# Fitting a nanobody to a strand surface of mixed chemistry

An exposed set of beta strands can be an awkward thing to bind. Greasy side chains lie beside charged ones, so a binder must cover the first without stranding the second away from water. That is the problem posed by this site on a putative anti-sigma regulatory factor (a serine/threonine protein kinase) from Thermomonosporaceae.

Target: MSWIPLGARTVPADPACVRPVRRWLAGLLAGRSPCVREITDDAVLLLSETLTNAVRYGSGPTVTCSVALLPDALHIEVTNRAGATLPHFVHDADAEHGRGLPILDALARAWGYRVLLQDHLSVWCEIETGRGR

Starting nanobody: QVKLEESGGGLVQAGRSLRLSCAASEHIESLYGMGWFRQAPGKERESVAVINILADVTSYADSVKGRFTISRDNAKKTLYLQMNSLKPEDTAVYYCAAPRLPSEDYDSWGQGTQVTVSS

In silico complex, binder last:
Amino acid sequence: MSWIPLGARTVPADPACVRPVRRWLAGLLAGRSPCVREITDDAVLLLSETLTNAVRYGSGPTVTCSVALLPDALHIEVTNRAGATLPHFVHDADAEHGRGLPILDALARAWGYRVLLQDHLSVWCEIETGRGR
Amino acid sequence: QVKLEESGGGLVQAGRSLRLSCAASEHIESLYGMGWFRQAPGKERESVAVINILADVTSYADSVKGRFTISRDNAKKTLYLQMNSLKPEDTAVYYCAAPRLPSEDYDSWGQGTQVTVSS
């Protein structure tokens, strides 16, 4: 299994940073294969919603967005310090089944989260890159 | 599966330092994450320090913050744990581990290295 990091970007935990992060991701994917470029709009939407949720529910001054390529999917992840209350979908849902944000259920082939020592929360999702059949 | 091998444990006096090493069979930068764990006699295994390699984010247990530092050397395929100001409560077998994917499970583990801190 090939896991290829594409990049990571740390930004202030501020809703104003969502637009620059969207542009960063779009630029990152523009240099990739057509299969990856096809899903750019979905990827940007998923990252935007996940980042917004992390800013809303998390704590600390920053959020890190990170992206990696799997053989048949794009992995998108948002990491920040955990807040006083965990995100709603974290409390309600099995990490593997997606009872969280509706957009994760609609666009991601899989998603989940990791709690790192009750200190940080990483929320990740995967988008299939078009080798399904 | 990545193979992991710890080294650097030993017997030290309280207040001293040790550095643990975890040699990996694969390039660390191609792993999602890694971590250091410990198990004292009669206790459950606990996380000590973890790194999300993709995000380059580290997390530490409260009991070791400010004293322990996780780091890596990609060229040597090695994860380190620098342990300063050691206390008798740090006595444990220390393990390194890696998750295969972003799931919750750490499914690759080393054999462990004993750290004993005397008063």

All structures and outcomes here are computed, and none has been checked by experiment. Numbering is sequential along each chain, with no antibody scheme applied.

At the start, the binder's Tyr32, Leu54 and Pro102 gather around target Trp3, while its CDR2 loop also covers target Leu116, Leu117 and His120. Each step mutates the best design so far and is compared with it.

## Step 1: V57F and E104K

What happens with V57F in CDR2 and E104K in CDR3?

Prediction: Binding is far less likely, by the model. Val57 rests against target Thr79 and His120, and Glu104 grazes target Arg114. The mutant cannot be placed reliably, so its contacts are unknown. A crowded ring or repulsion between lysine and arginine could be responsible.

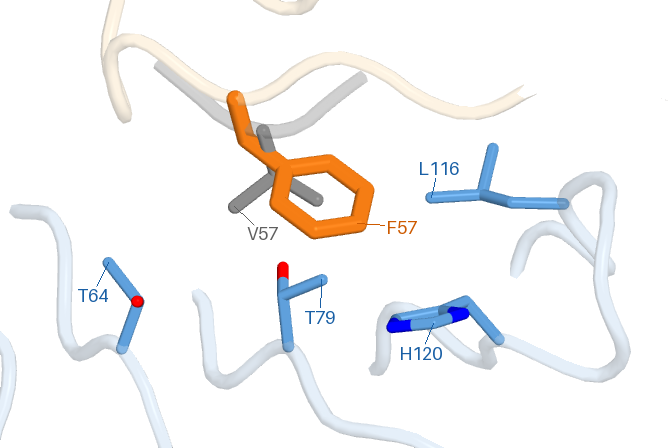
V57F near target Thr64, Thr79, Leu116 and His120, with the old side chain gray, the new one orange and target residues blue. The close-ups each come from a single predicted structure, whose polar contacts are dashed; some don't hold up in repeat predictions, and the text doesn't count them.

## Step 2: P102S and Y106F

How does CDR3 respond to P102S and Y106F?

Prediction: The pair lowers predicted affinity. Pro102 nestles against target Trp3, His75 and Trp124, whereas serine only brushes target Arg114. Binder residue 106 loses its faint contact with that arginine, while binder Tyr32 gains a hydrogen bond to it. The lost aromatic packing is a plausible cause, though the mutations are not separated.

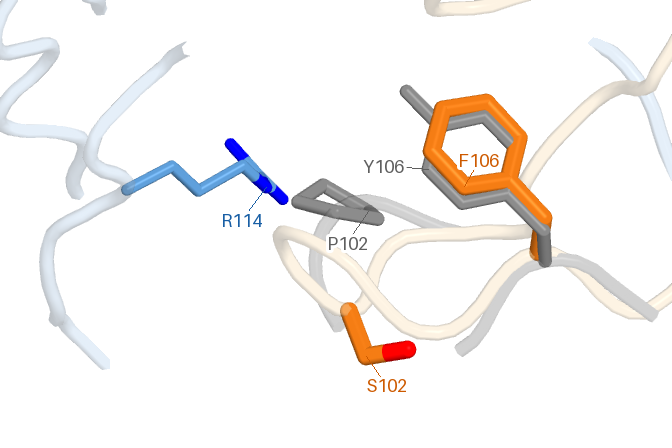
P102S and Y106F near target Arg114, with the old binder laid onto the new pose.

## Step 3: Y32D, V57N and E104L

What about Y32D, V57N and E104L, one in each CDR?

Prediction: This is expected to be a much weaker binder. The mutations remove Tyr32's packing and its hydrogen bond to target Glu77, Val57's nonpolar surface, and Glu104's charge near target Arg114. No dependable pose emerges. Aspartate might repel target Glu77, but any of the three could contribute.

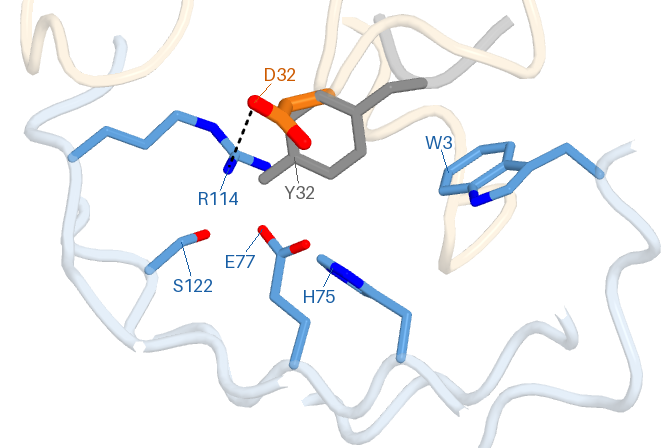
Y32D among target Trp3, His75, Glu77, Arg114 and Ser122.

## Step 4: V57I

Does V57I, one extra carbon in CDR2, matter?

Prediction: Predicted binding is essentially unchanged. Isoleucine keeps valine's contacts with target Thr79 and His120 and also reaches target Thr64. There seems to be room for it, with little reward. The starting sequence remains the best design so far.

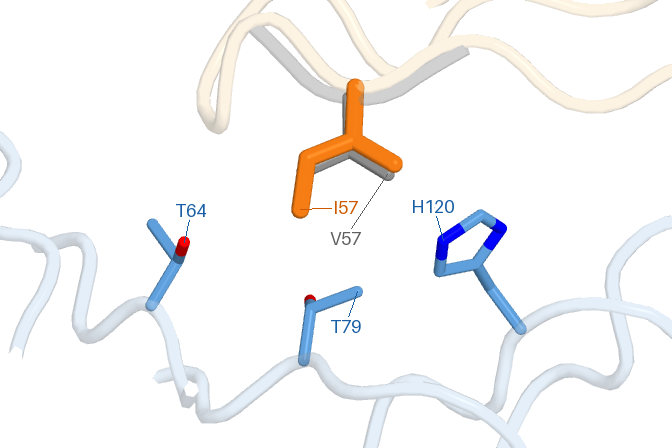
V57I beside target Thr64, Thr79 and His120.

## Step 5: P102G

What does P102G do in CDR3?

Prediction: It is predicted to be very harmful. Proline's contacts with target Trp3, His75 and Trp124 give way to a glancing touch on target Arg114. Binder Leu101 picks up target Leu70 and His75, but binder Leu54 leaves target Trp3. Together with step 2, this suggests that proline's ring supplies useful packing, loop stiffness or both.

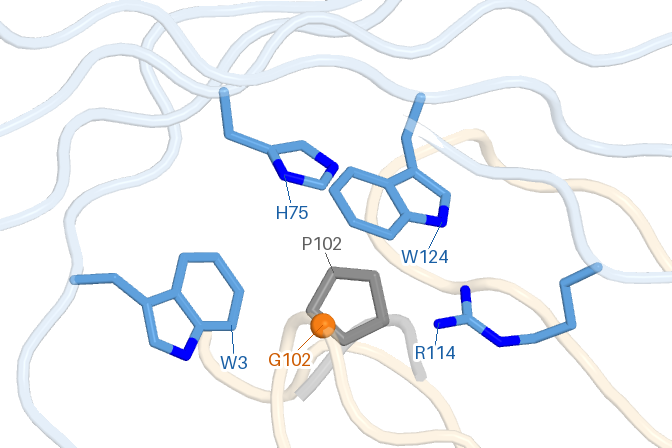
P102G with target Trp3, His75, Arg114 and Trp124.

## Step 6: E29S, N52L and V57I

How does E29S in CDR1 combine with N52L and V57I in CDR2?

Prediction: Predicted affinity is higher, and all three mutations are carried forward. Residue 52 trades hydrogen bonds to target Glu77 and Ser122 for packing against target Leu116. Ile57 again adds target Thr64, residue 29 still only skims target Pro5, and binder Leu54 shifts from target Ala68 to Ala8.

Hydrogen bonds must repay the cost of shedding water, so a greasy contact can be the better bargain. That makes Leu52 a plausible contributor, though it is not tested alone.

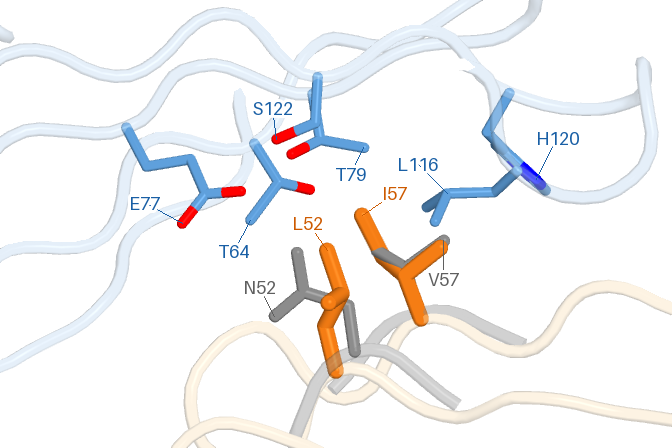
N52L and V57I facing target Thr64, Glu77, Thr79, Leu116, His120 and Ser122.

## Step 7: Y32F and L54F

What comes of two phenylalanines, Y32F in CDR1 and L54F in CDR2?

Prediction: Modelled binding is sharply reduced. Phe32 still meets target Trp3 and Glu77, but loses the hydrogen bond to that glutamate and the packing against target Arg114. Phe54 keeps leucine's contacts and adds target Val67. The missing hydroxyl, the added bulk or both may be to blame.

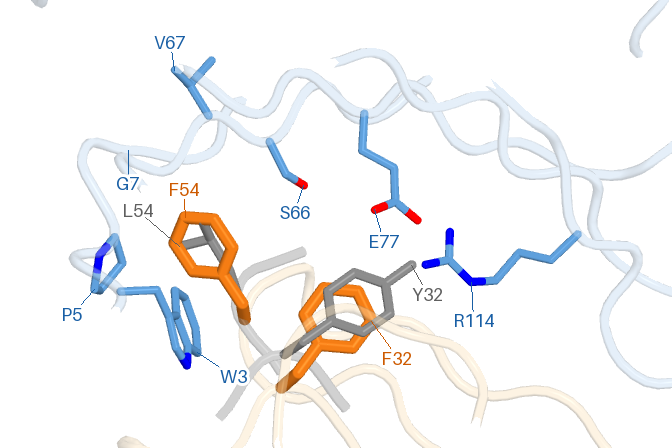
L54F and Y32F with target Trp3, Pro5, Gly7, Ser66, Val67, Glu77 and Arg114.

## Step 8: G33E

What if G33E puts an acid into CDR1?

Prediction: The result is expected to be a stronger binder, and it becomes the best design so far. Glycine has no lasting target contact, while Glu33 forms a salt bridge with target Arg114. This charge pair apparently outweighs the loss of binder Pro102's backbone hydrogen bond to that arginine, and of contacts from binder Ser47 and Val50 to target Leu117 and Leu116, respectively.

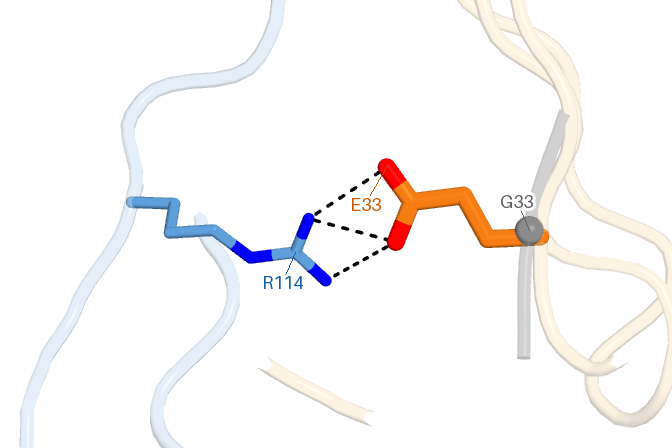
G33E beside target Arg114.

## Step 9: T58K and P99Q

Where do T58K in CDR2 and P99Q in CDR3 lead?

Prediction: Predicted binding is improved, and both mutations stay. Their own contacts do not explain why: residue 58 remains at the fringe of target Asp119 and His120, and residue 99 has no steady partner in either form. The effect may be indirect, since binder Ser47 and Val50 regain their leucine contacts and framework Lys65 settles against target Asp119.

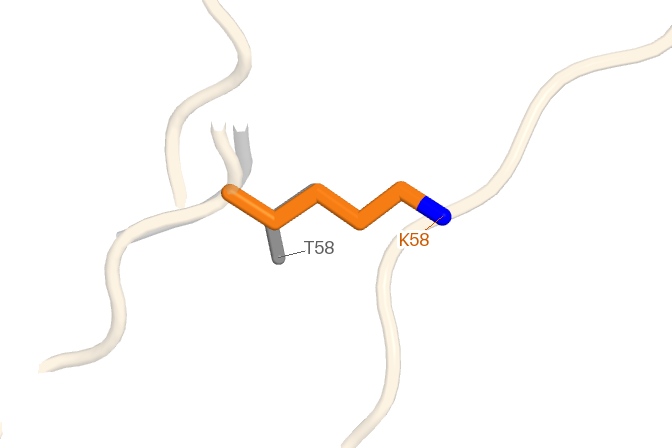
T58K, with no target residue close enough to be drawn.

## Step 10: S29L, E33G and I53W

How do S29L and E33G in CDR1 fare alongside I53W in CDR2?

Prediction: Computed affinity is much lower. Returning to Gly33 removes the salt bridge with target Arg114, although binder Pro102's backbone bond to it returns. Leu29 only grazes target Trp3 and Pro5, residue 53 stays unengaged, and binder Ile57 loses target Thr64. Step 8 points to the missing salt bridge, but the other mutations may add to the cost.

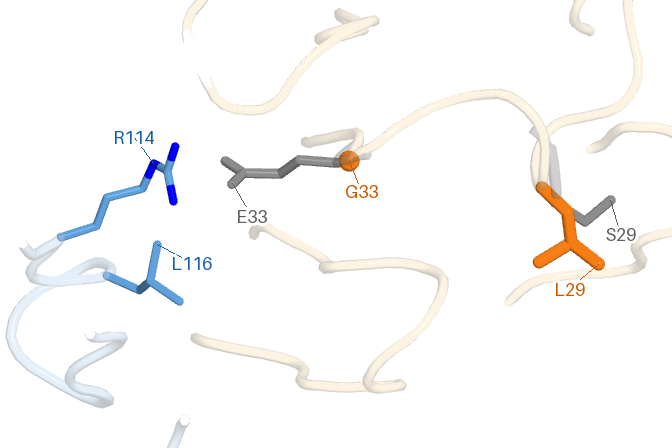
S29L and E33G with target Arg114 and Leu116.

## Step 11: S59R and L101R

What is the effect of two arginines, S59R in CDR2 and L101R in CDR3?

Prediction: By the model, this design is far less likely to bind. Arg59 keeps serine's hydrogen bond to target His120 and gains a salt bridge with target Asp119. Arg101 gives up leucine's contact with target Met1, and target Arg114 switches its hydrogen bond from binder Tyr32 to binder Gln99. A new salt bridge evidently guarantees little when the surrounding contacts also move.

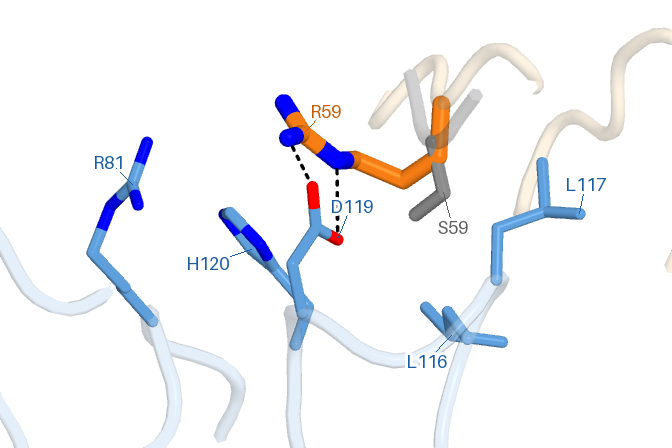
S59R among target Arg81, Leu116, Leu117, Asp119 and His120.

## Step 12: Y32F and R100Y

What follows from Y32F in CDR1 with R100Y in CDR3?

Prediction: The pair is predicted to be highly harmful. Tyr32 now hydrogen bonds to both target Glu77 and Arg114, whereas phenylalanine can only lean against them. Residue 100 hardly reaches target Trp3 before or after. As in step 7, the missing hydroxyl is a suspect, without being isolated.

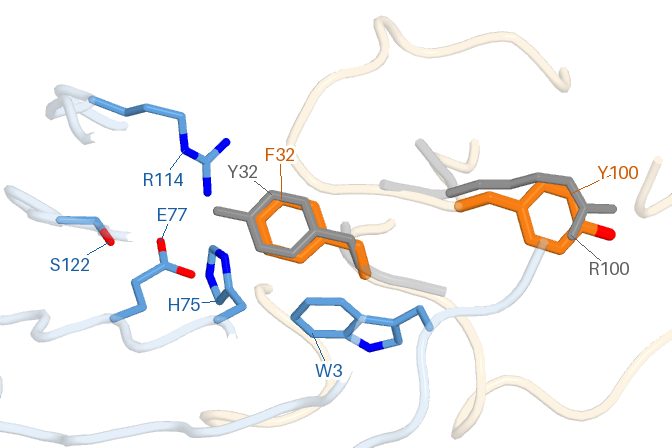
Y32F and R100Y near target Trp3, His75, Glu77, Arg114 and Ser122.

## Step 13: Y32M, I57L and P102F

How does the interface take Y32M, I57L and P102F, spread across the CDRs?

Prediction: Predicted binding is greatly reduced. The mutations replace Tyr32's ring and hydroxyl, reshape the side chain lying on target Thr64, Thr79 and His120, and remove the proline against target Trp3 and His75. With no trustworthy pose for the mutant, contacts cannot show which matters most.

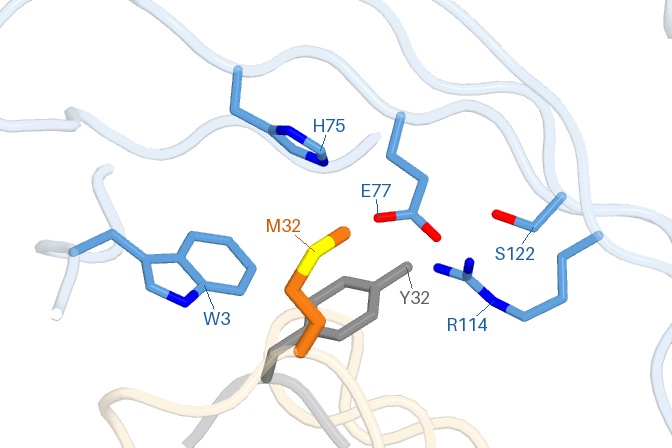
Y32M with target Trp3, His75, Glu77, Arg114 and Ser122.

## Step 14: S29M and S59N

What happens when S29M in CDR1 and S59N in CDR2 replace two serines?

Prediction: A much weaker binder is expected. Met29 makes fuller contact with target Pro5, and Asn59 hydrogen bonds to target Asp119 as well as His120. However, that aspartate loses binder Tyr60's backbone hydrogen bond and binder Lys65's packing, while binder Val50 leaves target Leu116. The new contacts may displace more useful ones.

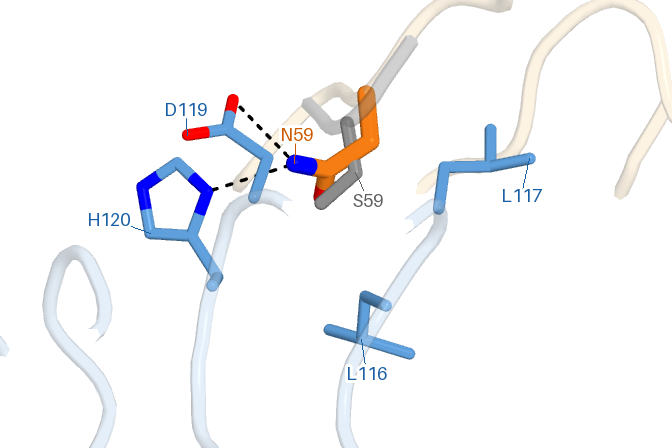
S59N near target Leu116, Leu117, Asp119 and His120.

## Step 15: S59N

What does S59N do by itself?

Prediction: Modelled affinity is lower, though by less than in step 14. Asn59 retains serine's contacts, including the hydrogen bond to target His120, yet the same binder Val50, Tyr60 and Lys65 contacts disappear. Serine's small size probably lets these neighbours sit close. The comparison also suggests that Met29 adds a penalty in the double mutant.

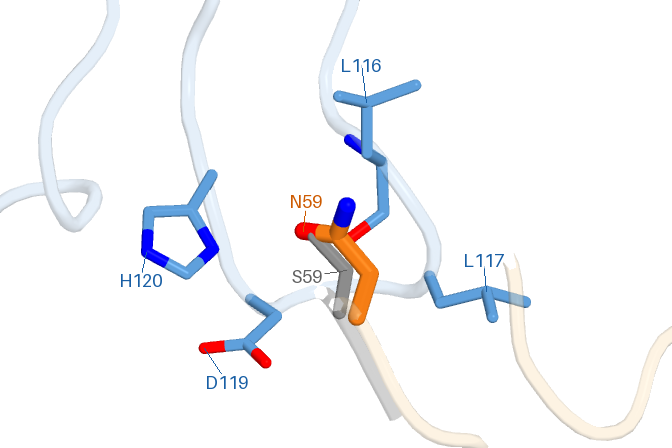
S59N alone, with target Leu116, Leu117, Asp119 and His120.

## Step 16: S29A

What does removing a CDR1 hydroxyl with S29A do?

Prediction: It is predicted to be harmless, but brings no clear gain, so Ser29 stays. Both side chains only skim target Pro5, suggesting that the hydroxyl does little. Binder Lys65 loses its packing against target Asp119 at no evident cost.

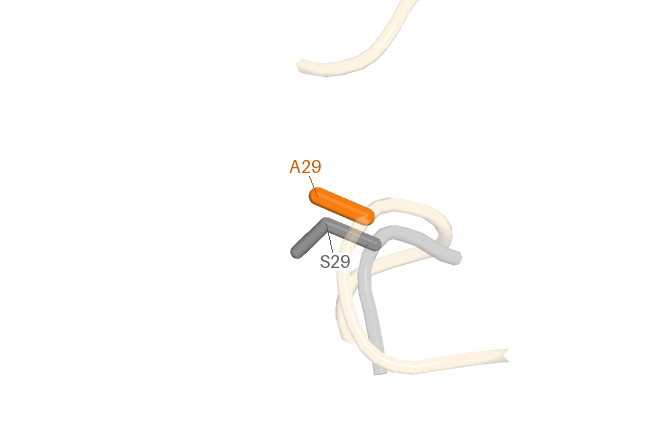
S29A, with no target residue near enough to be shown.

## What this target wants

The best design overall carries E29S, G33E, N52L, V57I, T58K and P99Q. Its interface is confidently modelled, and its predicted affinity is much higher than at the start.

Final nanobody: QVKLEESGGGLVQAGRSLRLSCAASEHISSLYEMGWFRQAPGKERESVAVILILADIKSYADSVKGRFTISRDNAKKTLYLQMNSLKPEDTAVYYCAAQRLPSEDYDSWGQGTQVTVSS

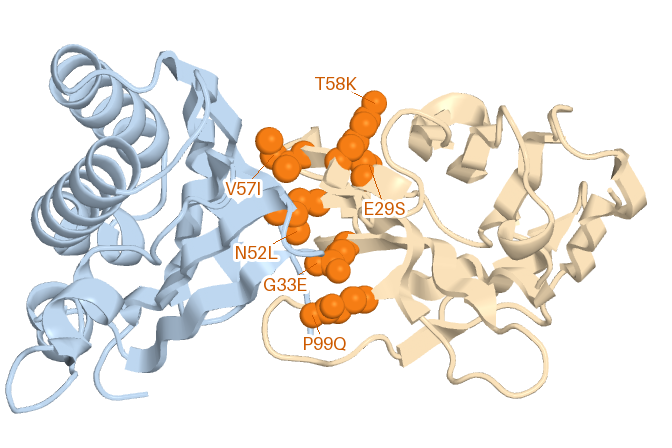
The final complex, with the target pale blue, the binder pale orange and side chains that differ from the start as orange spheres.

In CDR1, the predictions favor polar partners for the target's charges: glutamate at 33 for target Arg114, and tyrosine at 32, with its ring on target Trp3 and hydrogen bonds to target Glu77 and Arg114. Every replacement of that tyrosine fares poorly, though always alongside other mutations. Binder position 29 appears best kept small.

Around this polar patch, they favor modest nonpolar side chains: Leu52 against target Thr79 and Leu116, Leu54 over target Pro5, Gly7, Ala8 and Ser66, and isoleucine or valine at 57 by target Thr79 and His120. In CDR3, proline at 102 suits the rings of target Trp3 and His75. Serine at binder position 59 bonds to target His120 and seems to leave room for framework Tyr60 and Lys65 to engage target Asp119.

The predictions argue against removing the binder's Tyr32 hydroxyl, Glu33 charge or Pro102 ring, and against enlarging Ser59. An added contact is worth judging by what its neighbours must give up.